Researcher: The target is a bacterial Fic family protein, with this sequence: MREIIYITPEQAKVTHAKTIEYSGGGTLEELDFGRLQSVLYNIQNDDWYPTFVDKLTHLFFCTCQFHCFADGNKRLAITLSTLFLLQNGYLGIAQNFLARWK

The starting minibinder is: NSELIEELDELEEEEEEEEEDDDDDDSTEKKLRKAFMKFLREILKNANGGSPREVFEKLMKLFFKFLRVLTKEEEEISESFRQFLFDLVLGQ

In silico complex, binder last:
């Protein structure tokens, strides 16, 4: 398999906004986005997270438990994890997703 | 009985007898991460010959199950959120 495709901080913000929109509303207020940025960077380190499964687990647990946003952190954990899987080919064809994710 | 350790017995590969203290959060999280990874590997291993919808459904069950365990909160899952996830996976 080729290189892993990682979620960018910009994608994470867009994903949060879509998560709030599709889960019945809430605020987009950021409490500590820097923690999520650090997670998105740290999972790229193969010495700390050697496999895709290690990286995905860290992303899910941290996003769920950190209070990076005022609302939607739990649902964001699911949505970001799903996005990470899709971008890396685990759930089928995801190529039109990238074109739609604006 | 309501401890996360009992769920680990369902993982079939680990047999643990644990002395339970009421505030060992670090040890509990490590066990939860190990369990999550074991289930995740199992789901992804079976994805090679399976239906993408079946894989997606198993992944959602895994994610929602662990979400409830980690937060101990009732999760409110709207129909539109479920539809959003399906649209994300199907690429429609």
């Amino acid at each position: 398999m080729r290189e892993i495709i990682y979620i960018t901080p910009e994608q994470a913000k867009v994903t949060h906004a879509k998560t709030i929109e599709y889960s019945g509303g809430g605020t987009l207020e950021e409490l500590d986005f820097g923690r999520l940025q650090s997670v998105l960077y740290n999972i790229q380190n193969d010495d700390w997270y050697p496999t895709f499964v290690d990286k995905l687990t860290h992303l899910f647990f941290c996003t769920c438990q950190f209070h990076c946003f005022a609302d939607g952190n739990k649902r964001l954990a699911i949505t970001l994890s799903t996005l990470f899987l899709l971008q890396n080919g685990y759930l089928g064809i995801a190529q039109n997703f990238l074109a739609r994710w604006k | 009985n309501s401890e996360l350790i009992e769920e680990l017995d369902e993982l079939e590969e680990e047999e643990e007898e644990e002395e339970e203290d009421d505030d060992d959060d670090d040890s509990t999280e490590k066990k939860l991460r190990k369990a999550f990874m074991k289930f995740l590997r199992e789901i992804l291993k079976n994805a090679n010959g399976g239906s993408p919808r079946e894989v997606f459904e198993k992944l959602m069950k895994l994610f929602f199950k662990f979400l409830r365990v980690l937060t101990k909160e009732e999760e409110e899952i709207s129909e539109s959120f479920r539809q959003f996830l399906f649209d994300l996976v199907l690429g429609q």

Modeller: Every structure here is a computed model of the two proteins together, and every binding outcome is predicted from those models rather than measured.

Researcher: Is L32S+A47R+L67T likely to make the binder stickier toward the target?

Modeller: No, predicted binding is about unchanged. The binder's Ser32 still meets target Phe61, and Arg47 reaches from a loop to target Tyr90. In helix 3, the smaller Thr67 keeps target Cys64 and trades Lys74 for Phe60 and Ile78. The added contacts bring no clear benefit, so the starting design remains the current lead.

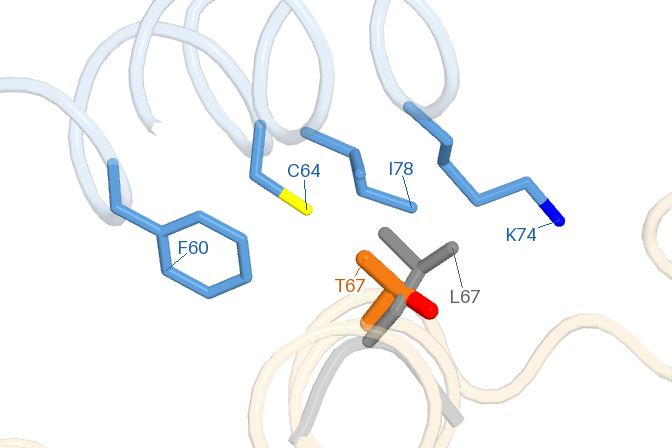
L67T beside target Phe60, Cys64, Lys74 and Ile78, with the old side chain gray, the new one orange and target residues blue. The close-ups each come from a single predicted structure, whose polar contacts are dashed; only those that persist from model to model count as bonds in the text.

Researcher: What does R33N+L44N+E75K+L88M do to the binder's affinity?

Modeller: It lowers predicted affinity sharply. No reliable complex emerges, so only the old contacts are informative. Binder Arg33 hydrogen-bonds to target His58, Leu44 rests against target Leu85 and Tyr90, and Leu88 against target Phe97 and Trp101. Short, polar asparagines may replace the first two poorly, and Lys75 could repel the target's Lys74 and Arg75.

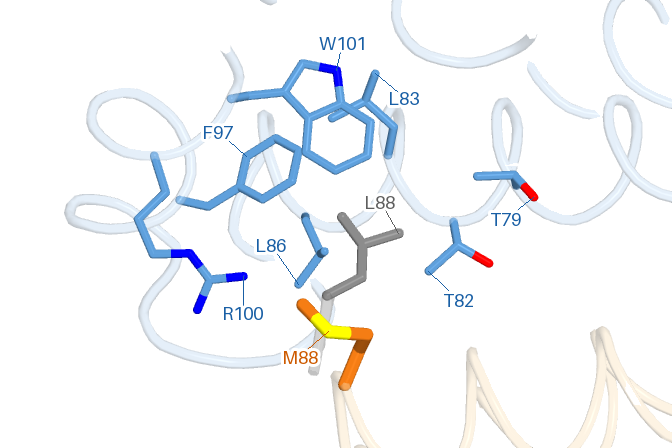
L88M, laid onto the earlier design's pose, near target Leu83, Phe97 and Trp101.

Researcher: I'd welcome your opinion on whether F36Y+L70Y+T71S+E73D pushes affinity up or down.

Modeller: Down, by prediction. Binder Tyr70 adds a hydrogen bond to target Gln65, while Tyr36 and Ser71 keep their predecessors' partners. However, the shorter Asp73 loses the loop's salt bridge to target Lys74, and binder Arg33 loses its hydrogen bond to target His58. Those losses may outweigh the new bond.

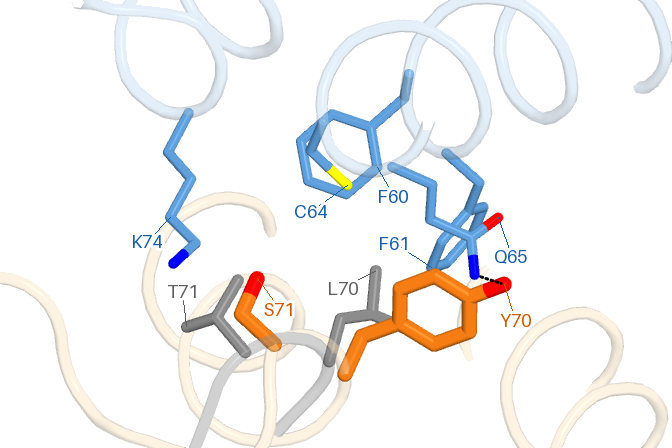
L70Y and T71S beside target Phe61, Cys64, Gln65 and Lys74.

Researcher: Is the L32Y+F36I+E73Q mutant going to bind worse?

Modeller: Yes, it is predicted to bind far worse. In helix 2, the binder's Phe36 spans target Thr57, Phe60 and Phe61, whereas isoleucine reaches only Thr57. Neutral Gln73 turns the salt bridge with target Lys74 into a hydrogen bond. Losing both aromatic packing and a charge pair plausibly explains the drop.

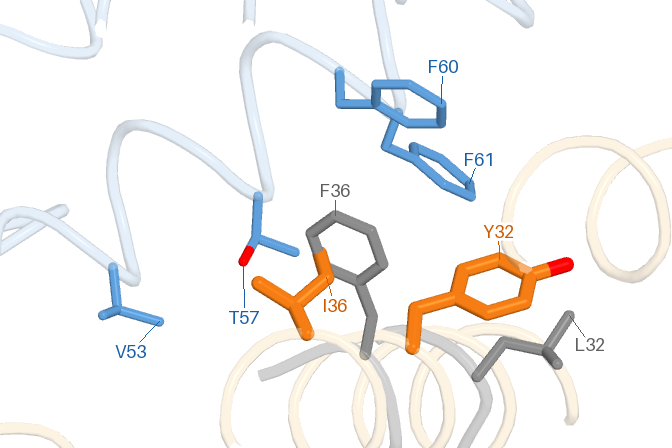
F36I and L32Y beside target Val53, Thr57, Phe60 and Phe61.

Researcher: Would you expect E16K+M37R+F63L to help this binder engage the target?

Modeller: No, modelled engagement seems unaffected. Binder Arg37 gains a salt bridge to target Asp54, while Leu63 keeps target Phe60, Ile78 and Ser81 but loses Leu85. Position 16 in helix 1 makes no lasting contact either way. Gain and loss may cancel, and none of these swaps is kept.

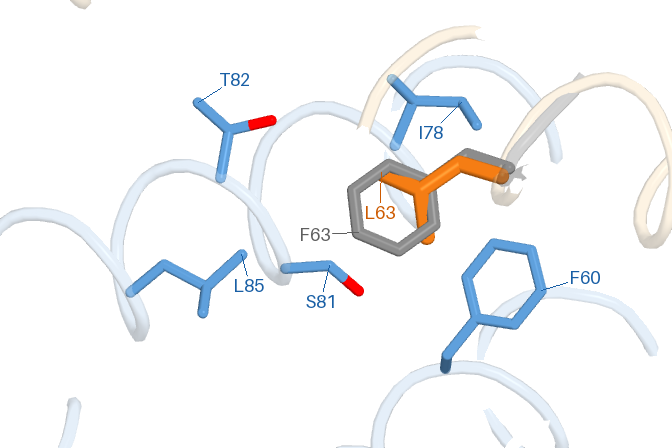
F63L among target Phe60, Ile78, Ser81 and Leu85.

Researcher: Is F64Q+L67T+E75F likely to make the binder stickier?

Modeller: Yes, it is predicted to be stickier. The binder's loop residue Glu75 only grazes target Lys74 and Arg75, but phenylalanine lies against both and Ile78. Lysine and arginine have long hydrocarbon stems, which may suit a ring here. Gln64 gives up target Ile78, and Thr67 retains target Cys64 and Lys74. Phe75 is a tempting explanation, though it isn't tested alone. All three swaps pass into the current lead.

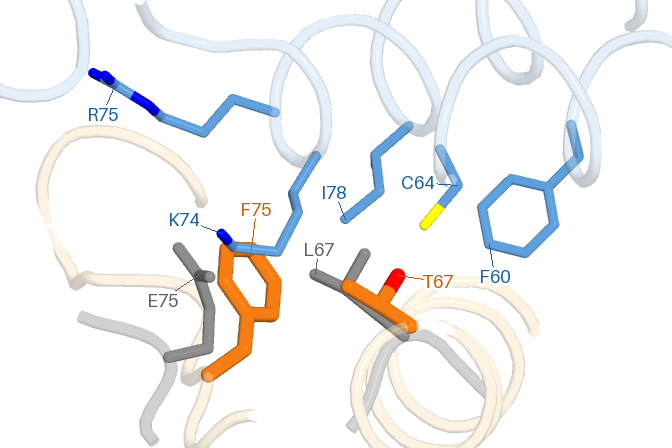
L67T and E75F beside target Cys64, Lys74, Arg75 and Ile78.

Researcher: What does E29Y+R33F+F66M do to that lead's affinity?

Modeller: It greatly lowers computed affinity. Binder Phe33 still touches target Thr57 and Phe61 but cannot make arginine's hydrogen bond to His58. Tyr29 stays on target Phe61, while Met66 exchanges that partner for Ile78. The missing bond and the ring removed from position 66 could both matter.

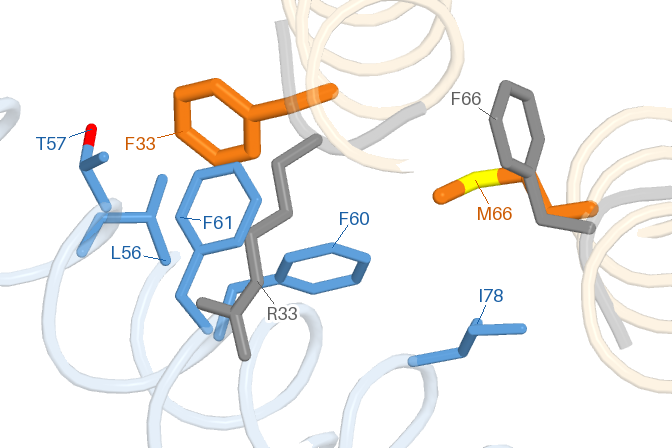
R33F and F66M, with the old binder laid onto the new pose, near target Thr57, Phe60, Phe61 and Ile78.

Researcher: In your opinion, does F75Y+F84I+L88Y+V89L push affinity up or down?

Modeller: Far down, the prediction says, with no dependable bound arrangement. In the current lead's helix 4, Phe84 covers target Lys18, Thr19, Tyr22, Thr79 and Trp101, and Leu88 fits against target Leu83, Phe97 and Trp101. Removing one ring and adding another nearby might spoil that fit, but the new contacts are unknown.

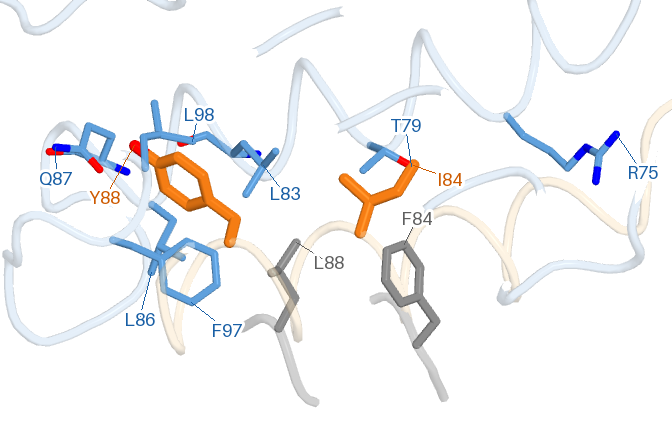
L88Y and F84I, laid onto the earlier design's pose, near target Thr79, Leu83, Leu86 and Phe97.

Researcher: Is the E29W+R33K+F63L mutant going to bind worse?

Modeller: Yes, far worse in the prediction, and its placement is too uncertain to read contacts from. F63L appears in an earlier neutral mutant, which shifts suspicion toward helix 2. There, bulky Trp29 might crowd target Phe61, or Lys33 might fail to reproduce arginine's bond to target His58.

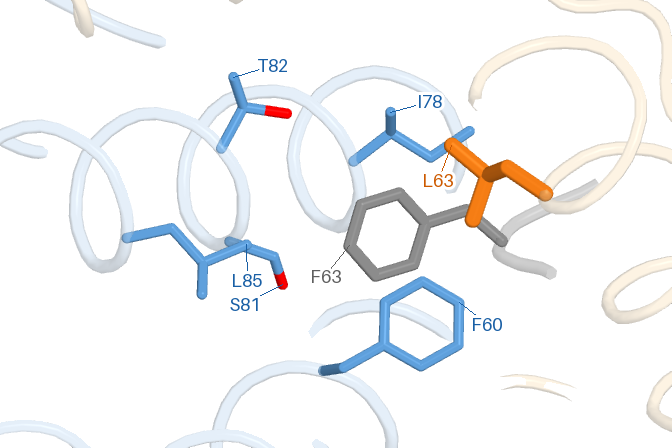
F63L, laid onto the earlier design's pose, near target Phe60, Ile78 and Ser81.

Researcher: Would you expect R33I+F36I+M37L+S80T to help engagement?

Modeller: No, it is expected to hinder it. Binder Ile33 and Ile36 now touch target Val53, abandoning His58, Phe60 and Phe61, and Leu37 retains only target Val53. Thr80 gains contact with target Ser23, apparently too little to offset helix 2 losing its hold on the aromatic patch.

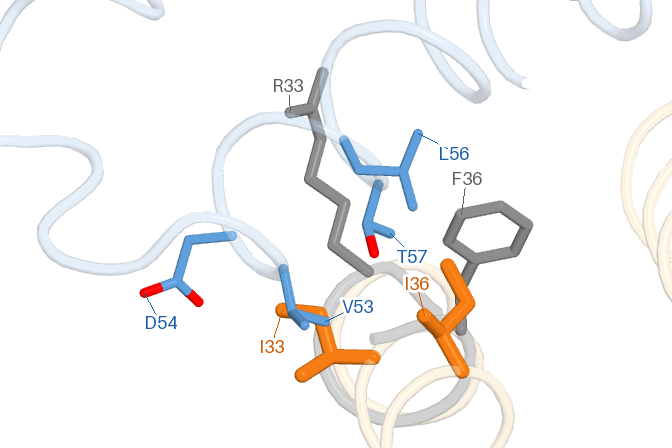
R33I and F36I, with the old binder laid onto the new pose, near target Val53, Leu56 and Thr57.

Researcher: Is R41F+L44F+L85S+L88I likely to make the binder stickier?

Modeller: No, it is modelled as much less sticky. Binder Phe41 loses arginine's contact with target Val53, though Phe44 keeps target Leu85 and Tyr90. In helix 4, small, polar Ser85 only skims target Thr79, and Ile88 meets target Thr79 and Leu83 without reaching Phe97 or Trp101. Packing seems to loosen in two regions at once.

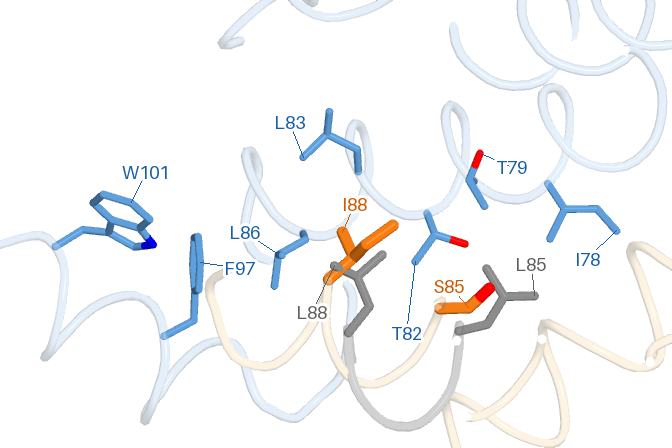
L88I and L85S near target Thr79, Thr82, Leu83, Phe97 and Trp101.

Researcher: What does E29H+L70K+T71N do to affinity?

Modeller: It cuts predicted affinity steeply. The binder's Leu70 nestles among target Phe60, Phe61, Cys64 and Gln65, and lysine holds none of them, probably because a charge suits that largely nonpolar patch poorly. Asn71 also lets go of target Lys74, and His29 leaves target Phe61.

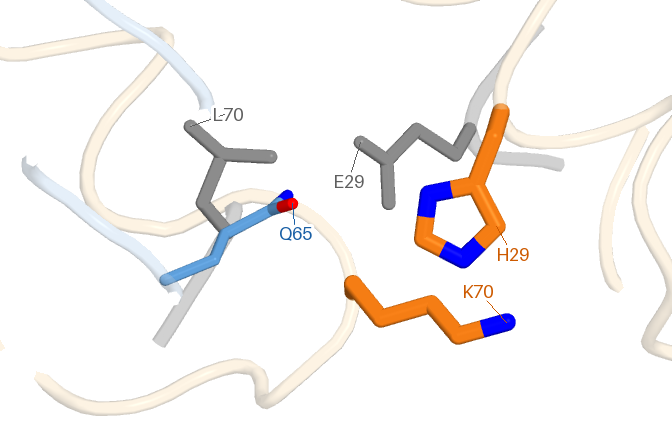
L70K and E29H, with the old binder laid onto the new pose, near target Gln65.

Researcher: I'd welcome your view on whether M37K+F56L+L70I+L88I moves affinity up or down.

Modeller: Up, according to the prediction. Binder Lys37 forms a salt bridge with target Asp54, which methionine merely touches. Ile70 and Ile88 keep all their leucines' partners, so L88I need not cost the contacts with target Phe97 and Trp101. Leu56 hardly reaches the target, but nearby binder Pro52 and Val55 settle on target Leu91, and Glu29 gains a hydrogen bond to target Gln65. Charge pairing and adjusted packing may both contribute. All four swaps join the current lead.

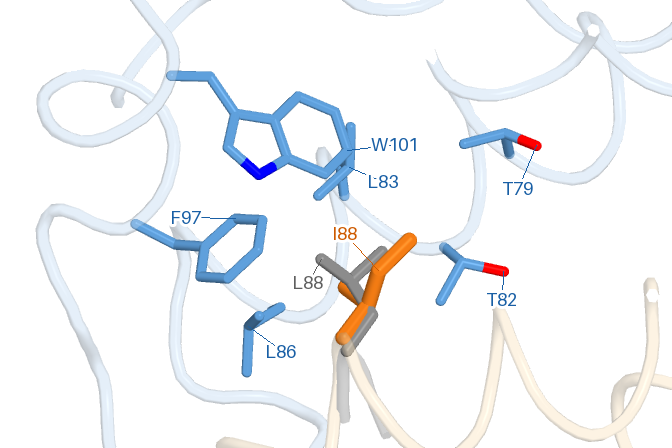
L88I beside target Leu83, Leu86, Phe97 and Trp101.

Researcher: Is the K37Q+I70H+T71S+I88V mutant going to bind worse than that lead?

Modeller: Yes, predicted binding is far worse. Binder Gln37 replaces the salt bridge with hydrogen bonds to target Asp54 and Thr57. His70 loses target Phe60 and Cys64, Ser71 only brushes target Lys74, and the shorter Val88 misses target Trp101. Several modest losses probably add up.

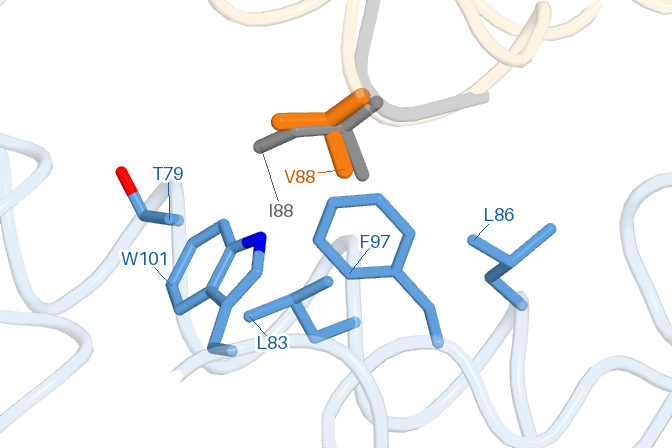
I88V near target Leu83, Phe97 and Trp101.

Researcher: Would you expect F75W+I88A+V89E to help engagement?

Modeller: No, it is expected to hinder it severely. Binder Trp75 keeps phenylalanine's partners, so helix 4 looks the likelier cause. Ala88 falls short of target Leu83, Phe97 and Trp101, while charged Glu89 gives up valine's nonpolar contact with target Leu91.

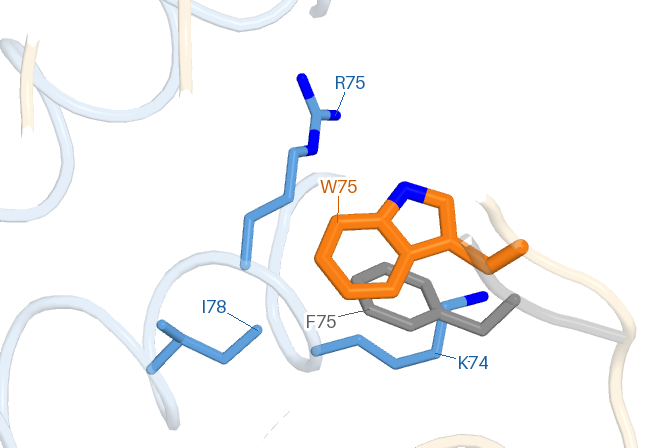
F75W beside target Lys74, Arg75 and Ile78.

Researcher: Is A47R+E74P+S80A likely to make the binder stickier?

Modeller: No, computed binding is about the same. Binder Arg47 again finds target Tyr90, Pro74 just grazes target Lys74, and Ala80, like serine, only skirts target Tyr22 and Ser23. These positions appear peripheral, and the current lead stays as it is.

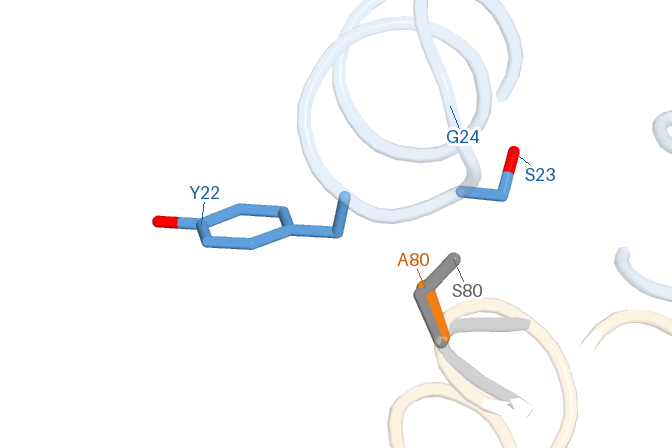
S80A near target Tyr22, Ser23 and Gly24.

Researcher: What does L32Y+F84Q+I88V do to affinity?

Modeller: It lowers predicted affinity. Binder Gln84 keeps target Tyr22 and Trp101 but loses Lys18, Thr19 and Thr79, and Val88 holds only target Trp101. Tyr32 remains on target Phe61, so thinner hydrophobic coverage by helix 4 is the more plausible reason.

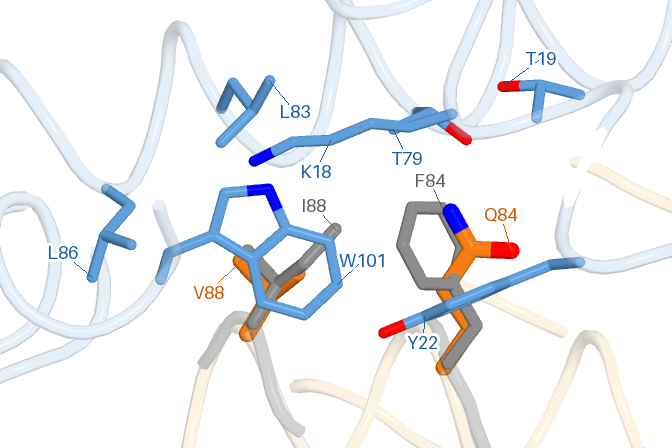
F84Q and I88V near target Lys18, Thr19, Tyr22, Thr79 and Trp101.

Researcher: Would you say I70V+S78D+F81Y+L85P pushes affinity up or down?

Modeller: Down a long way, as modelled. Binder Val70 loses target Phe60 and Cys64, Tyr81 keeps only target Arg75, and Pro85 loses target Ile78. Asp78 drops a faint contact with target Ser23. Proline may also distort helix 4, which would fit binder Phe84 losing target Trp101.

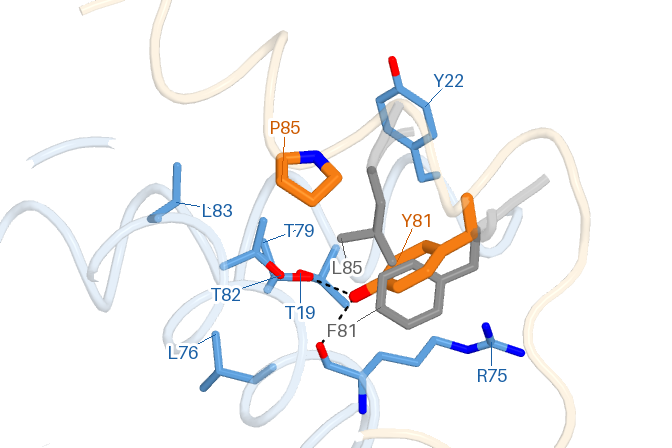
F81Y and L85P near target Tyr22, Arg75, Thr79 and Thr82.

Researcher: Is the F36L+F63Y+F81Y+I88L mutant going to bind worse?

Modeller: Yes, it is predicted to bind far worse, and the contacts explain that only partly. Binder Leu36, Tyr63 and Tyr81 keep their partners, and Tyr81 even adds hydrogen bonds to target Thr79 and the Arg75 backbone. Leu88 loses target Leu83, and binder Glu29 loses its bond to target Gln65. Burying hydroxyls and removing the ring at 36 may cost more than the new bonds repay.

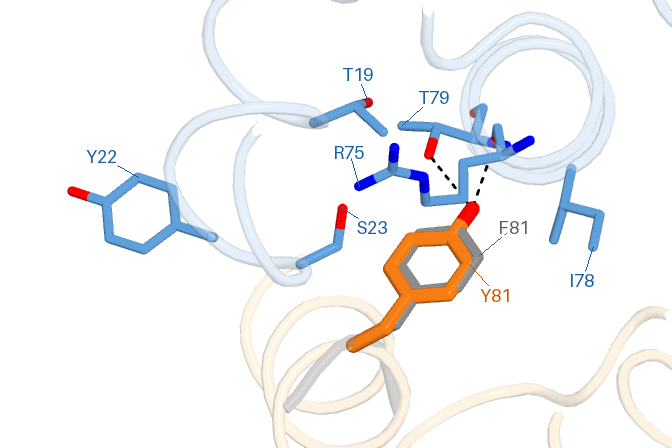
F81Y beside target Ser23, Arg75, Ile78 and Thr79.

Researcher: Which design comes out best overall?

Modeller: The one carrying F64Q+L67T+E75F and M37K+F56L+L70I+L88I. It is predicted to bind far better than the start, with a confidently modelled interface. Its sequence is: NSELIEELDELEEEEEEEEEDDDDDDSTEKKLRKAFKKFLREILKNANGGSPREVLEKLMKLFQKFTRVITKEEFEISESFRQFLFDIVLGQ

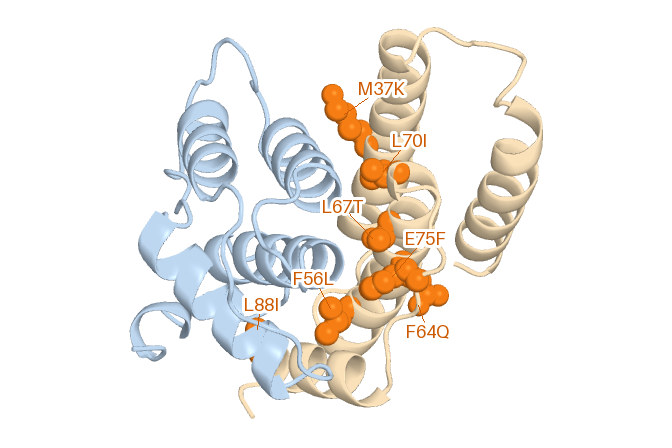
The whole final complex, with the target pale blue, the binder pale orange and side chains that differ from the start as orange spheres.

Researcher: What does this target want from a binder?

Modeller: The predictions favor broad hydrophobic packing edged with specific polar partners, though the swaps come in groups, so each position's role is inferred. They favor phenylalanine at binder positions 36 and 63 against target Phe60, at 75 and 81 against target Arg75 and Ile78, and at 84 against target Tyr22 and Trp101. Leucine at 63 is tolerated in one combination. Binder positions 70 and 88 suit isoleucine or leucine, covering the target's Phe60–Phe61 and Phe97–Trp101 patches respectively, with nonpolar support from binder Leu44, Leu85 and Val89.

At the edges, they favor binder Arg33 for target His58, a positive charge at 37 for target Asp54, and Glu73 for target Lys74. They disfavor mutants that shrink the hydrophobic anchors, make them polar or charged, replace Arg33, or put proline in helix 4. Every mutant that turns an interface phenylalanine into tyrosine also has weaker predicted binding, even when it gains hydrogen bonds.